Variants of a minibinder against ferrous iron transport protein A

The target was ferrous iron transport protein A from Peptoniphilus.

Target sequence: MLSLIMAPLNINFKVFKVKSLRNSDVTESHLANLGFVKGAIIKVISENDGNLIVSIKDARVAIGKDIAKKILVEEM

Starting minibinder: SAPAAAARLLERVVDLAVRKYPLSSRSWRRKVEEFLAGGDDEPTAEEIVSSSKAIVKKYGDPELRRALDEFLARQ

Modelled complex:
């Protein structure tokens, strides 16, 4: 289990959980609607200064570093 | 402490990886700093070791693996 911000590029991981987002302008239901739910397959496509482009649910989604730190993933 | 020892492992693994592979040293050092800084969500020793394992697995490098194995032998 590791933070998504530490995930190596271009390797598939499985979302384990999303930590509390109490200091974020993004809600947990918003992330769930984008596909960030337990069991989802996620891959980091690119990274720039802590901001990530990820592949999830066959879509490319941009997330900031504060959100990426809160997404925990596990190896498949 | 266990988290401090794990943090030293992660830093060593990242340092070795950025020397040997075409990785952005600045980007990776910042990632590690952000991850270890904690704030509201300080990583556990287990989470830190898991991050080190993921890096070692990605590159399959004998030097990275040796650093991980030496750490685990001390546990």
């Amino acid at each position: 289990m590791l933070s998504l911000i530490m995930a190596p590029l271009n390797i598939n991981f499985k979302v384990f959980k999303v930590k509390s987002l109490r200091n974020s302008d993004v809600t947990e239901s918003h992330l769930a609607n984008l596909g960030f739910v337990k069991g989802a397959i996620i891959k980091v496509i690119s990274e720039n200064d802590g901001n990530l482009i990820v592949s999830i649910k066959d879509a490319r989604v941009a997330i900031g570093k504060d959100i990426a730190k809160k997404i925990l993933v596990e190896e498949m | 402490s266990a988290p401090a020892a794990a943090a030293r492992l992660l830093e060593r693994v990242v340092d070795l990886a950025v020397r040997k592979y075409p990785l952005s040293s600045r980007s990776w050092r910042r990632k590690v700093e952000e991850f270890l800084a904690g704030g509201d969500d300080e990583p556990t020793a287990e989470e830190i070791v898991s991050s080190s394992k993921a890096i070692v697995k990605k590159y399959g490098d004998p030097e990275l693996r040796r650093a991980l194995d030496e750490f685990l032998a001390r546990q």

Nothing here rests on a binding experiment; the structures and outcomes are all computed predictions.

Mutant 1. The change S27R left predicted binding essentially unchanged from the starting design, which served as the first template (the best design so far). Ser27, in a binder loop, had formed a hydrogen bond with the target's Glu47, whereas arginine made salt bridges to both Glu47 and Asp49. Elsewhere, contacts with the target's Met1 and Leu9 lapsed. Ion pairs often yield little once the cost of ordering and desolvating a long side chain is paid, which may have been the case here. The template kept Ser27.

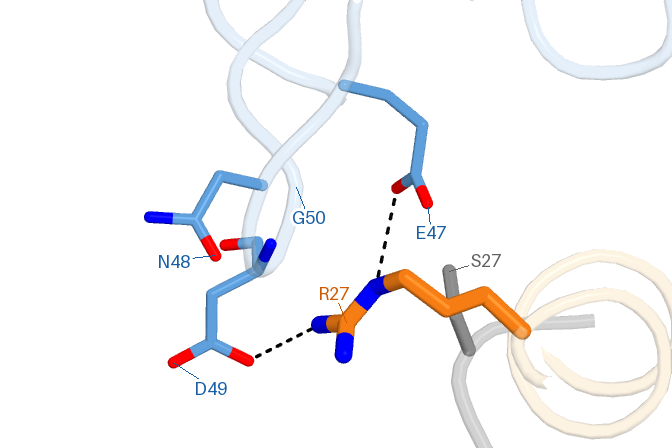
S27R beside the target's Glu47, Asn48, Asp49 and Gly50, with the old side chain in gray, the new one in orange and target residues in blue. The close-ups each come from a single predicted structure, whose polar contacts are dashed; the text counts only contacts that most of the models share.

Mutant 2. With K31A and L64I together, the binder was predicted to bind more weakly. Lys31, on binder helix 2, had lain against the target's Ile5 and Glu47. Alanine touched the target's Met6 instead, the binder shifted, and its Ser27, Arg30 and Ser51 lost contacts. Position 64, on helix 4, had no lasting contact with the target in either form. Removal of the long lysine side chain was thus the likelier cause, although the changes were not separated. Neither was kept.

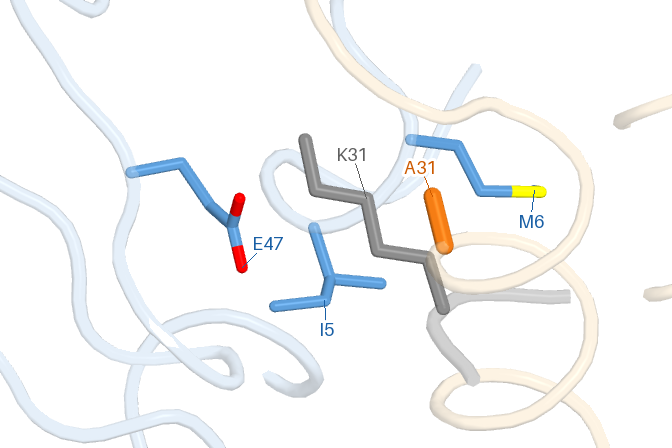
K31A with the target's Ile5, Met6 and Glu47.

Mutant 3. I55V made no appreciable difference to the modelled interaction. Ile55, on binder helix 3, had only grazed the target's Met6 and Pro8, and the shorter valine made no consistent contact. The missing carbon had apparently contributed little in this template, which remained as it was.

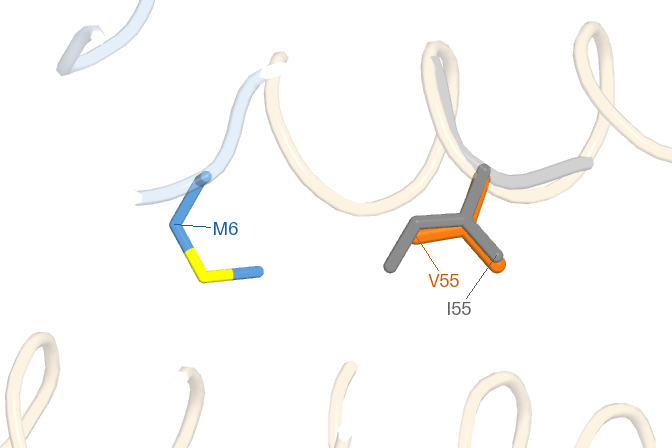
I55V near the target's Met6.

Mutant 4. S50A improved predicted binding. Ser50, on binder helix 3, had rested against the target's Met1 and hydrogen-bonded to its backbone, while alanine merely brushed Met1 and Leu2. The binder's Glu34 gained packing against the target's Lys69 but lost its salt bridge to Lys65. These contacts do not readily account for the gain. Alanine favors a helix more than serine does and has no hydroxyl to desolvate, and either property may have helped. This mutant became the template.

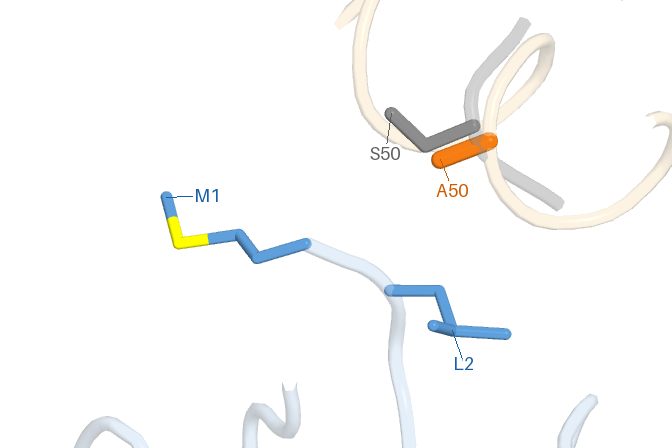
S50A next to the target's Met1 and Leu2.

Mutant 5. The modelled interaction became much weaker with K31R. The binder's Lys31 had fitted against the target's Ile5, Glu47 and Gly50. Arginine retained the first two and hydrogen-bonded to the backbone of Ile5 and Ala7, but the binder moved. Its Trp28 exchanged packing on the target's Met6 for a hydrogen bond to that residue's backbone, and its Ala54 left the target's Pro8. In these surroundings, the larger guanidinium group seemed to fit only at the expense of nearby nonpolar contacts. The template kept Lys31.

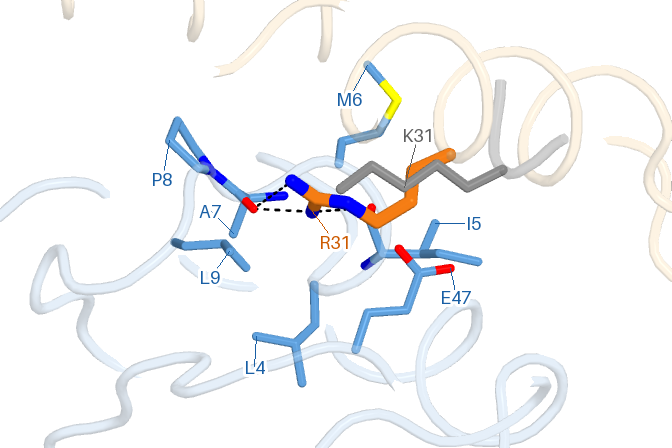
K31R with the target's Glu47 and the stretch from Leu4 to Leu9.

Mutant 6. Combining R30D with K31A greatly reduced predicted binding. In the template, Arg30 on binder helix 2 had leaned on the target's Asp49, and Lys31 on its Ile5, Glu47 and Gly50. The mutant could not be placed reliably, so its contacts were unknown. Removing two positive charges and adding a negative one opposite an acidic patch plausibly created repulsion, though the share of each change was unresolved. Both were dropped.

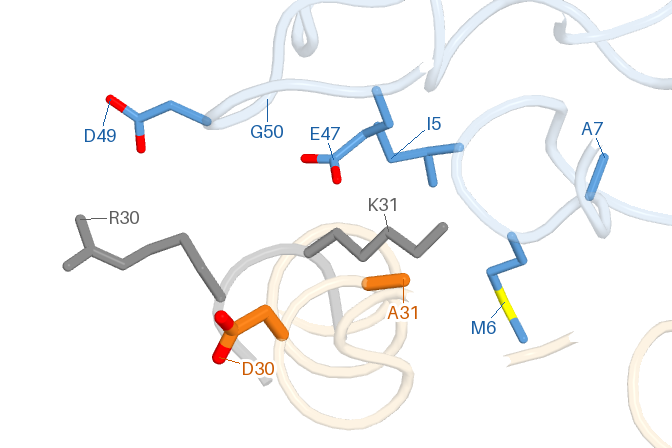
R30D and K31A with target residues including Ile5, Glu47, Asp49 and Gly50.

Mutant 7. The L10M mutant was predicted to bind more weakly. Leucine and methionine alike reached from binder helix 1 to the target's Met6, but in the mutant the binder's Val32 no longer met that residue, and its Glu34 rearranged its contacts. The branched, less flexible leucine may have been better at shaping the nonpolar surface around the target's methionine. Leu10 was retained.

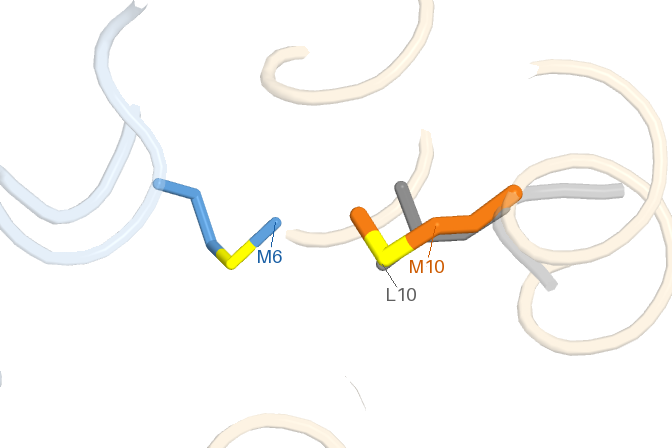
L10M beside the target's Met6.

Mutant 8. S51M and K57R, both on binder helix 3, made the modelled interaction far weaker. Ser51 had sat against the target's Met6, and Lys57 had formed a salt bridge with its Glu75. No dependable bound arrangement emerged for the mutant. Since arginine preserves the charge of lysine, crowding by the larger side chain at position 51 was the more natural suspect, but the pair could not establish this. The template was unaltered.

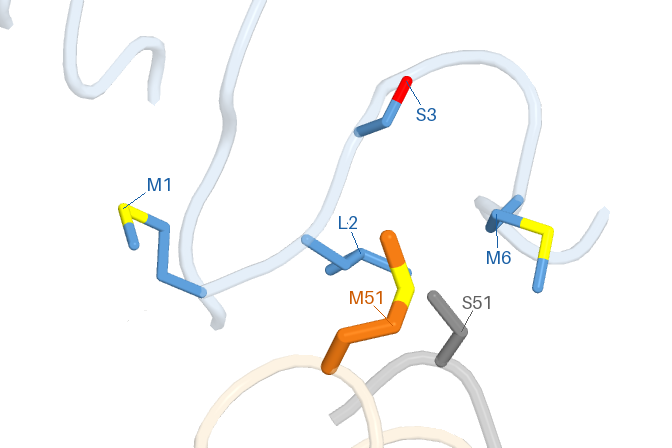
S51M with the target's Met1, Leu2, Ser3 and Met6.

Mutant 9. Predicted binding was sharply reduced by K31Y together with A54N. The binder's Lys31 had contacted the target's Ile5, Glu47 and Gly50, and its Ala54 had touched the target's Pro8. The mutant's position was too uncertain to assign new contacts. A rigid, uncharged ring may have suited the lysine's site poorly, and a polar amide may have been unwelcome against proline. Either could have been responsible, and neither was carried forward.

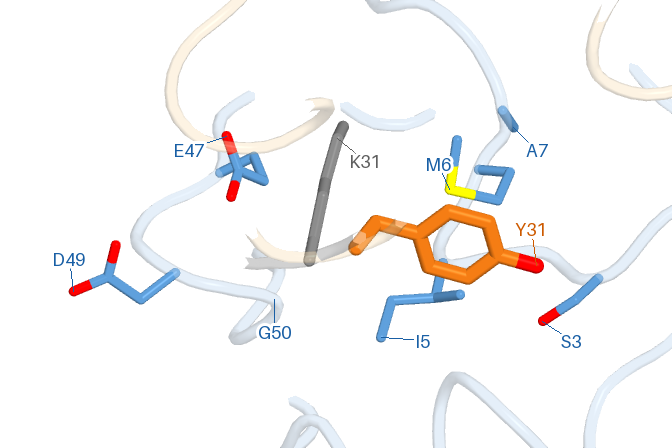
K31Y, with the mutant laid onto the template's pose, among target residues including Ile5, Met6, Glu47 and Gly50.

Mutant 10. With S51D alone, the binder was predicted to bind much more weakly. Where the small, neutral Ser51 had adjoined the target's Met6, there was now a carboxylate, and the model gave no trustworthy complex. Burying a charge beside a nonpolar side chain is costly, and the extra bulk may have added to the penalty. The binder kept Ser51.

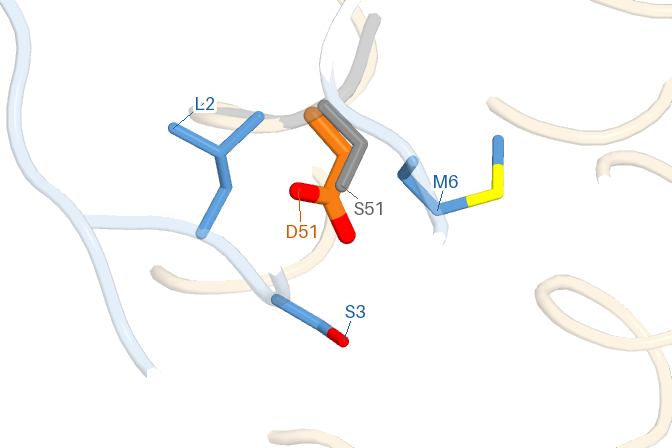
S51D, with the mutant superposed on the template's pose, near the target's Leu2, Ser3 and Met6.

Mutant 11. After E34S, predicted binding was about the same. Glu34, on binder helix 2, had touched the target's Ile5, Lys65 and Lys69 and formed a salt bridge with Lys69, but it also lay near the like-charged Asp66. With serine, only a backbone hydrogen bond to Lys69 was present. Lost attraction and relieved repulsion may have roughly cancelled on this patch of mixed charge. Glu34 stayed in the template.

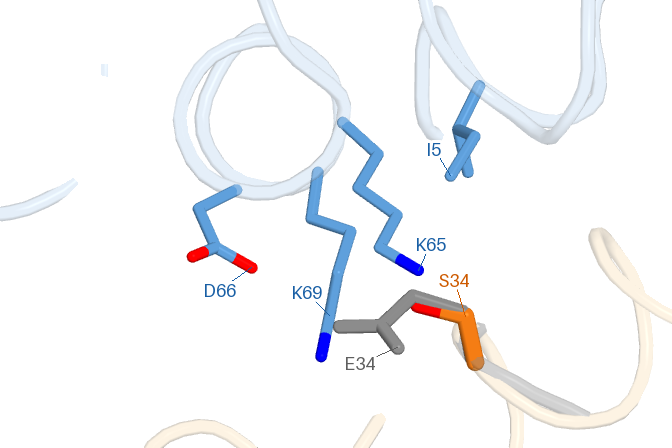
E34S with the target's Ile5, Lys65, Asp66 and Lys69.

Mutant 12. The modelled interaction grew stronger with S27Q and K58I. The binder's Ser27 had hydrogen-bonded to the target's Glu47 and the backbone of Asp49, whereas glutamine only skimmed Leu9 and Glu47. On binder helix 3, Lys58 had contacted the target's Pro8 and Ile11 and the backbone of Leu9; isoleucine lay against Pro8, Phe13 and Glu75. The binder's Trp28 also reached Pro8. A branched hydrocarbon suits proline and phenylalanine rings, making K58I the likelier source of the gain, although it was not tested alone. Both changes entered the template.

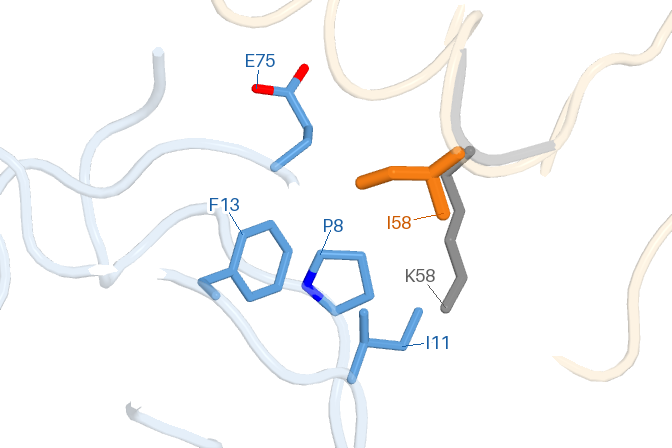
K58I, with the previous binder laid onto the new pose, beside the target's Pro8, Ile11, Phe13 and Glu75.

Mutant 13. W28Q reduced predicted binding. The indole of Trp28, on binder helix 2, had covered the target's Met6 and Pro8, and glutamine offered a hydrogen bond to the Met6 backbone in its place. With lysine at binder position 31, that bond apparently did not repay the loss of broad nonpolar contact. The template kept Trp28.

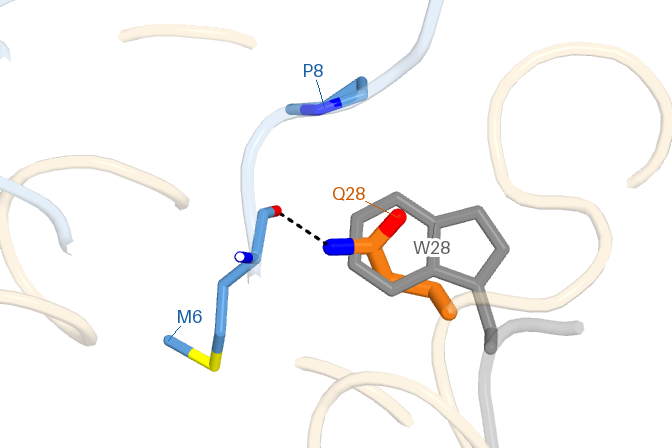
W28Q with the target's Met6 and Pro8.

Mutant 14. When W28Q and K31R were made together, the binder was predicted to bind more tightly. Gln28 again traded the tryptophan's packing for a hydrogen bond to the backbone of the target's Met6. Arg31 preserved what lysine did in this template, bonding to the backbone of the target's Ile5 and Ala7 and pairing with its Glu47, and added packing against Ile5. The binder's Ser24 gained a backbone-to-backbone hydrogen bond with the target's Leu9, and its Ile55 met the target's Leu2. Each change had been unfavorable singly, K31R on an earlier template. As the positions lie about a helical turn apart, a reasonable inference is that removing the bulky indole gave arginine room. The pair was carried forward.

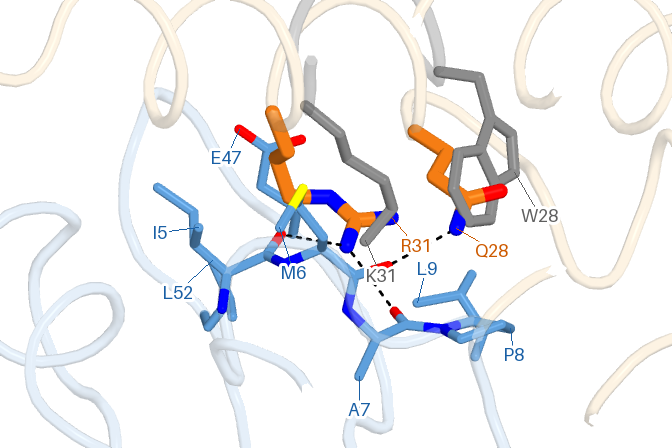
W28Q and K31R with the target's Ile5 to Leu9, Glu47 and Leu52.

Mutant 15. Q27S, which restored the starting residue in the binder loop, improved predicted binding. Glutamine and serine both lay against the target's Glu47, and nothing else changed at the interface, so the contacts left the gain unexplained. The result did support the view that K58I had been the useful part of mutant 12. Ser27 was adopted into the template.

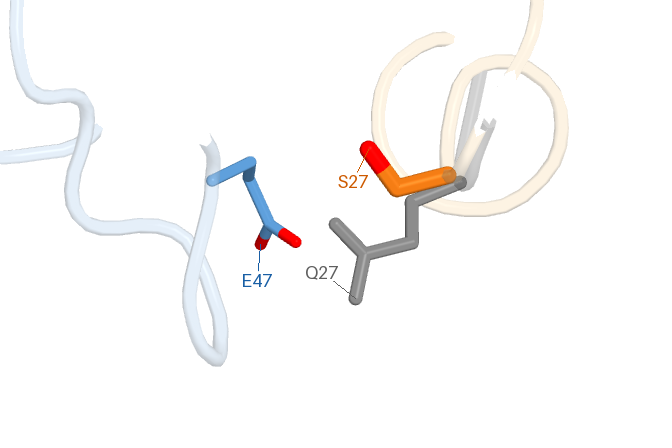
Q27S beside the target's Glu47.

Mutant 16. F35L weakened the modelled interaction. Phe35, on binder helix 2, had spanned the target's Ser3, Ile5 and Met6. Leucine held on to Met6 and touched Lys69 but gave up the other two, and the binder's Glu34 lost its packing against the target's Ile5 and Lys65. The flat aromatic ring probably covered this surface more fully than leucine could. Phe35 was retained.

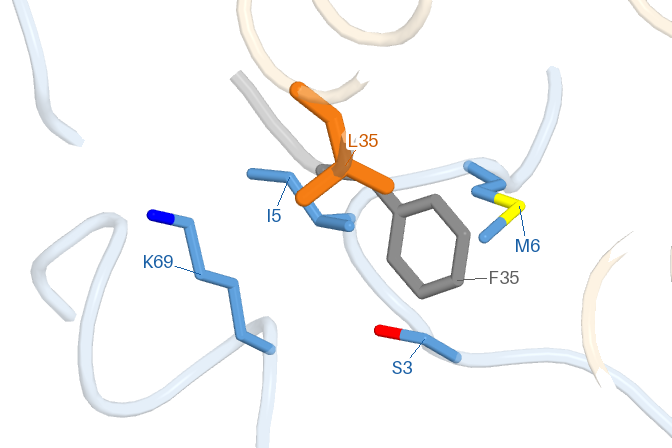
F35L with the target's Ser3, Ile5, Met6 and Lys69.

Mutant 17. Predicted binding was reduced by S51T combined with K57F. In this template the binder's Ser51 only grazed the target's Met1, Leu2 and Met6, whereas threonine pressed against Met6. Phenylalanine at binder position 57 lay against the target's Glu75 as lysine had, but without a complementary charge. The binder's Ile55 also lost the target's Leu2, and its Glu34 lost the salt bridge to Lys69. Crowding by the added methyl group, the missing charge, or both could have been responsible. Neither change was kept.

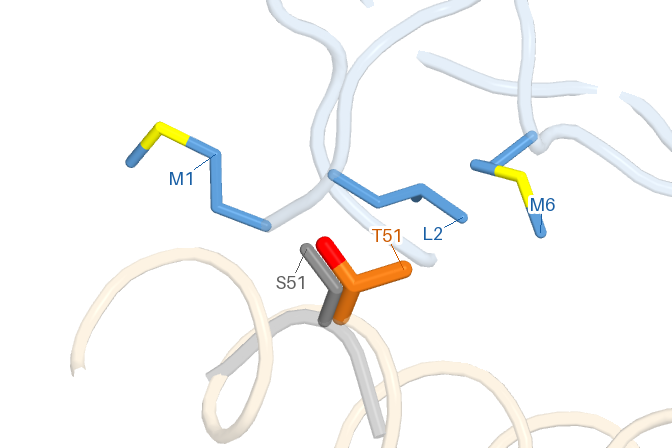
S51T near the target's Met1, Leu2 and Met6.

The best design was mutant 15, which differed from the start by W28Q, K31R, S50A and K58I. Its complex was modelled with confidence, and its predicted binding was greatly improved over the starting design.

Final sequence: SAPAAAARLLERVVDLAVRKYPLSSRSQRRRVEEFLAGGDDEPTAEEIVASSKAIVKIYGDPELRRALDEFLARQ

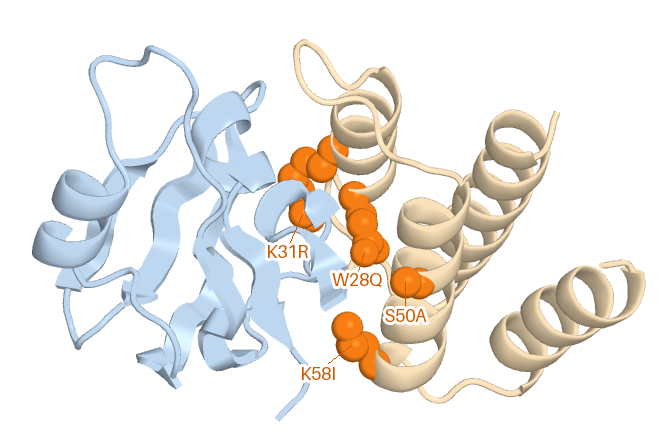
The whole final complex, with the target in pale blue, the binder in pale orange and the side chains that differ from the start as orange spheres.

The predictions favored a binder that enclosed the target's segment from Leu2 to Leu9, covering its nonpolar side chains and hydrogen-bonding to its backbone. On binder helix 2, this meant nonpolar Val32 against the target's Met6 and aromatic Phe35 across Ser3, Ile5 and Met6. Binder position 31 called for a long, positive side chain that reached both the target's backbone and its Glu47. Arginine was preferred there when paired with Gln28, while lysine went better with Trp28. On helix 3, the favored design had alanine at 50, a small neutral serine at 51, and nonpolar Ile58 against the target's Pro8 and Phe13. Serine did better than glutamine at binder position 27, and leucine better than methionine at 10.

The predictions argued against charge at binder position 51, and probably against extra bulk there. They also disfavored leucine at 35, making only half of the paired change at 28 and 31, and every combination that removed the positive side chain at 31. Salt bridges added at 27 or removed at 34 made little difference, so close packing and compatible neighbors appeared to matter more than additional ion pairs.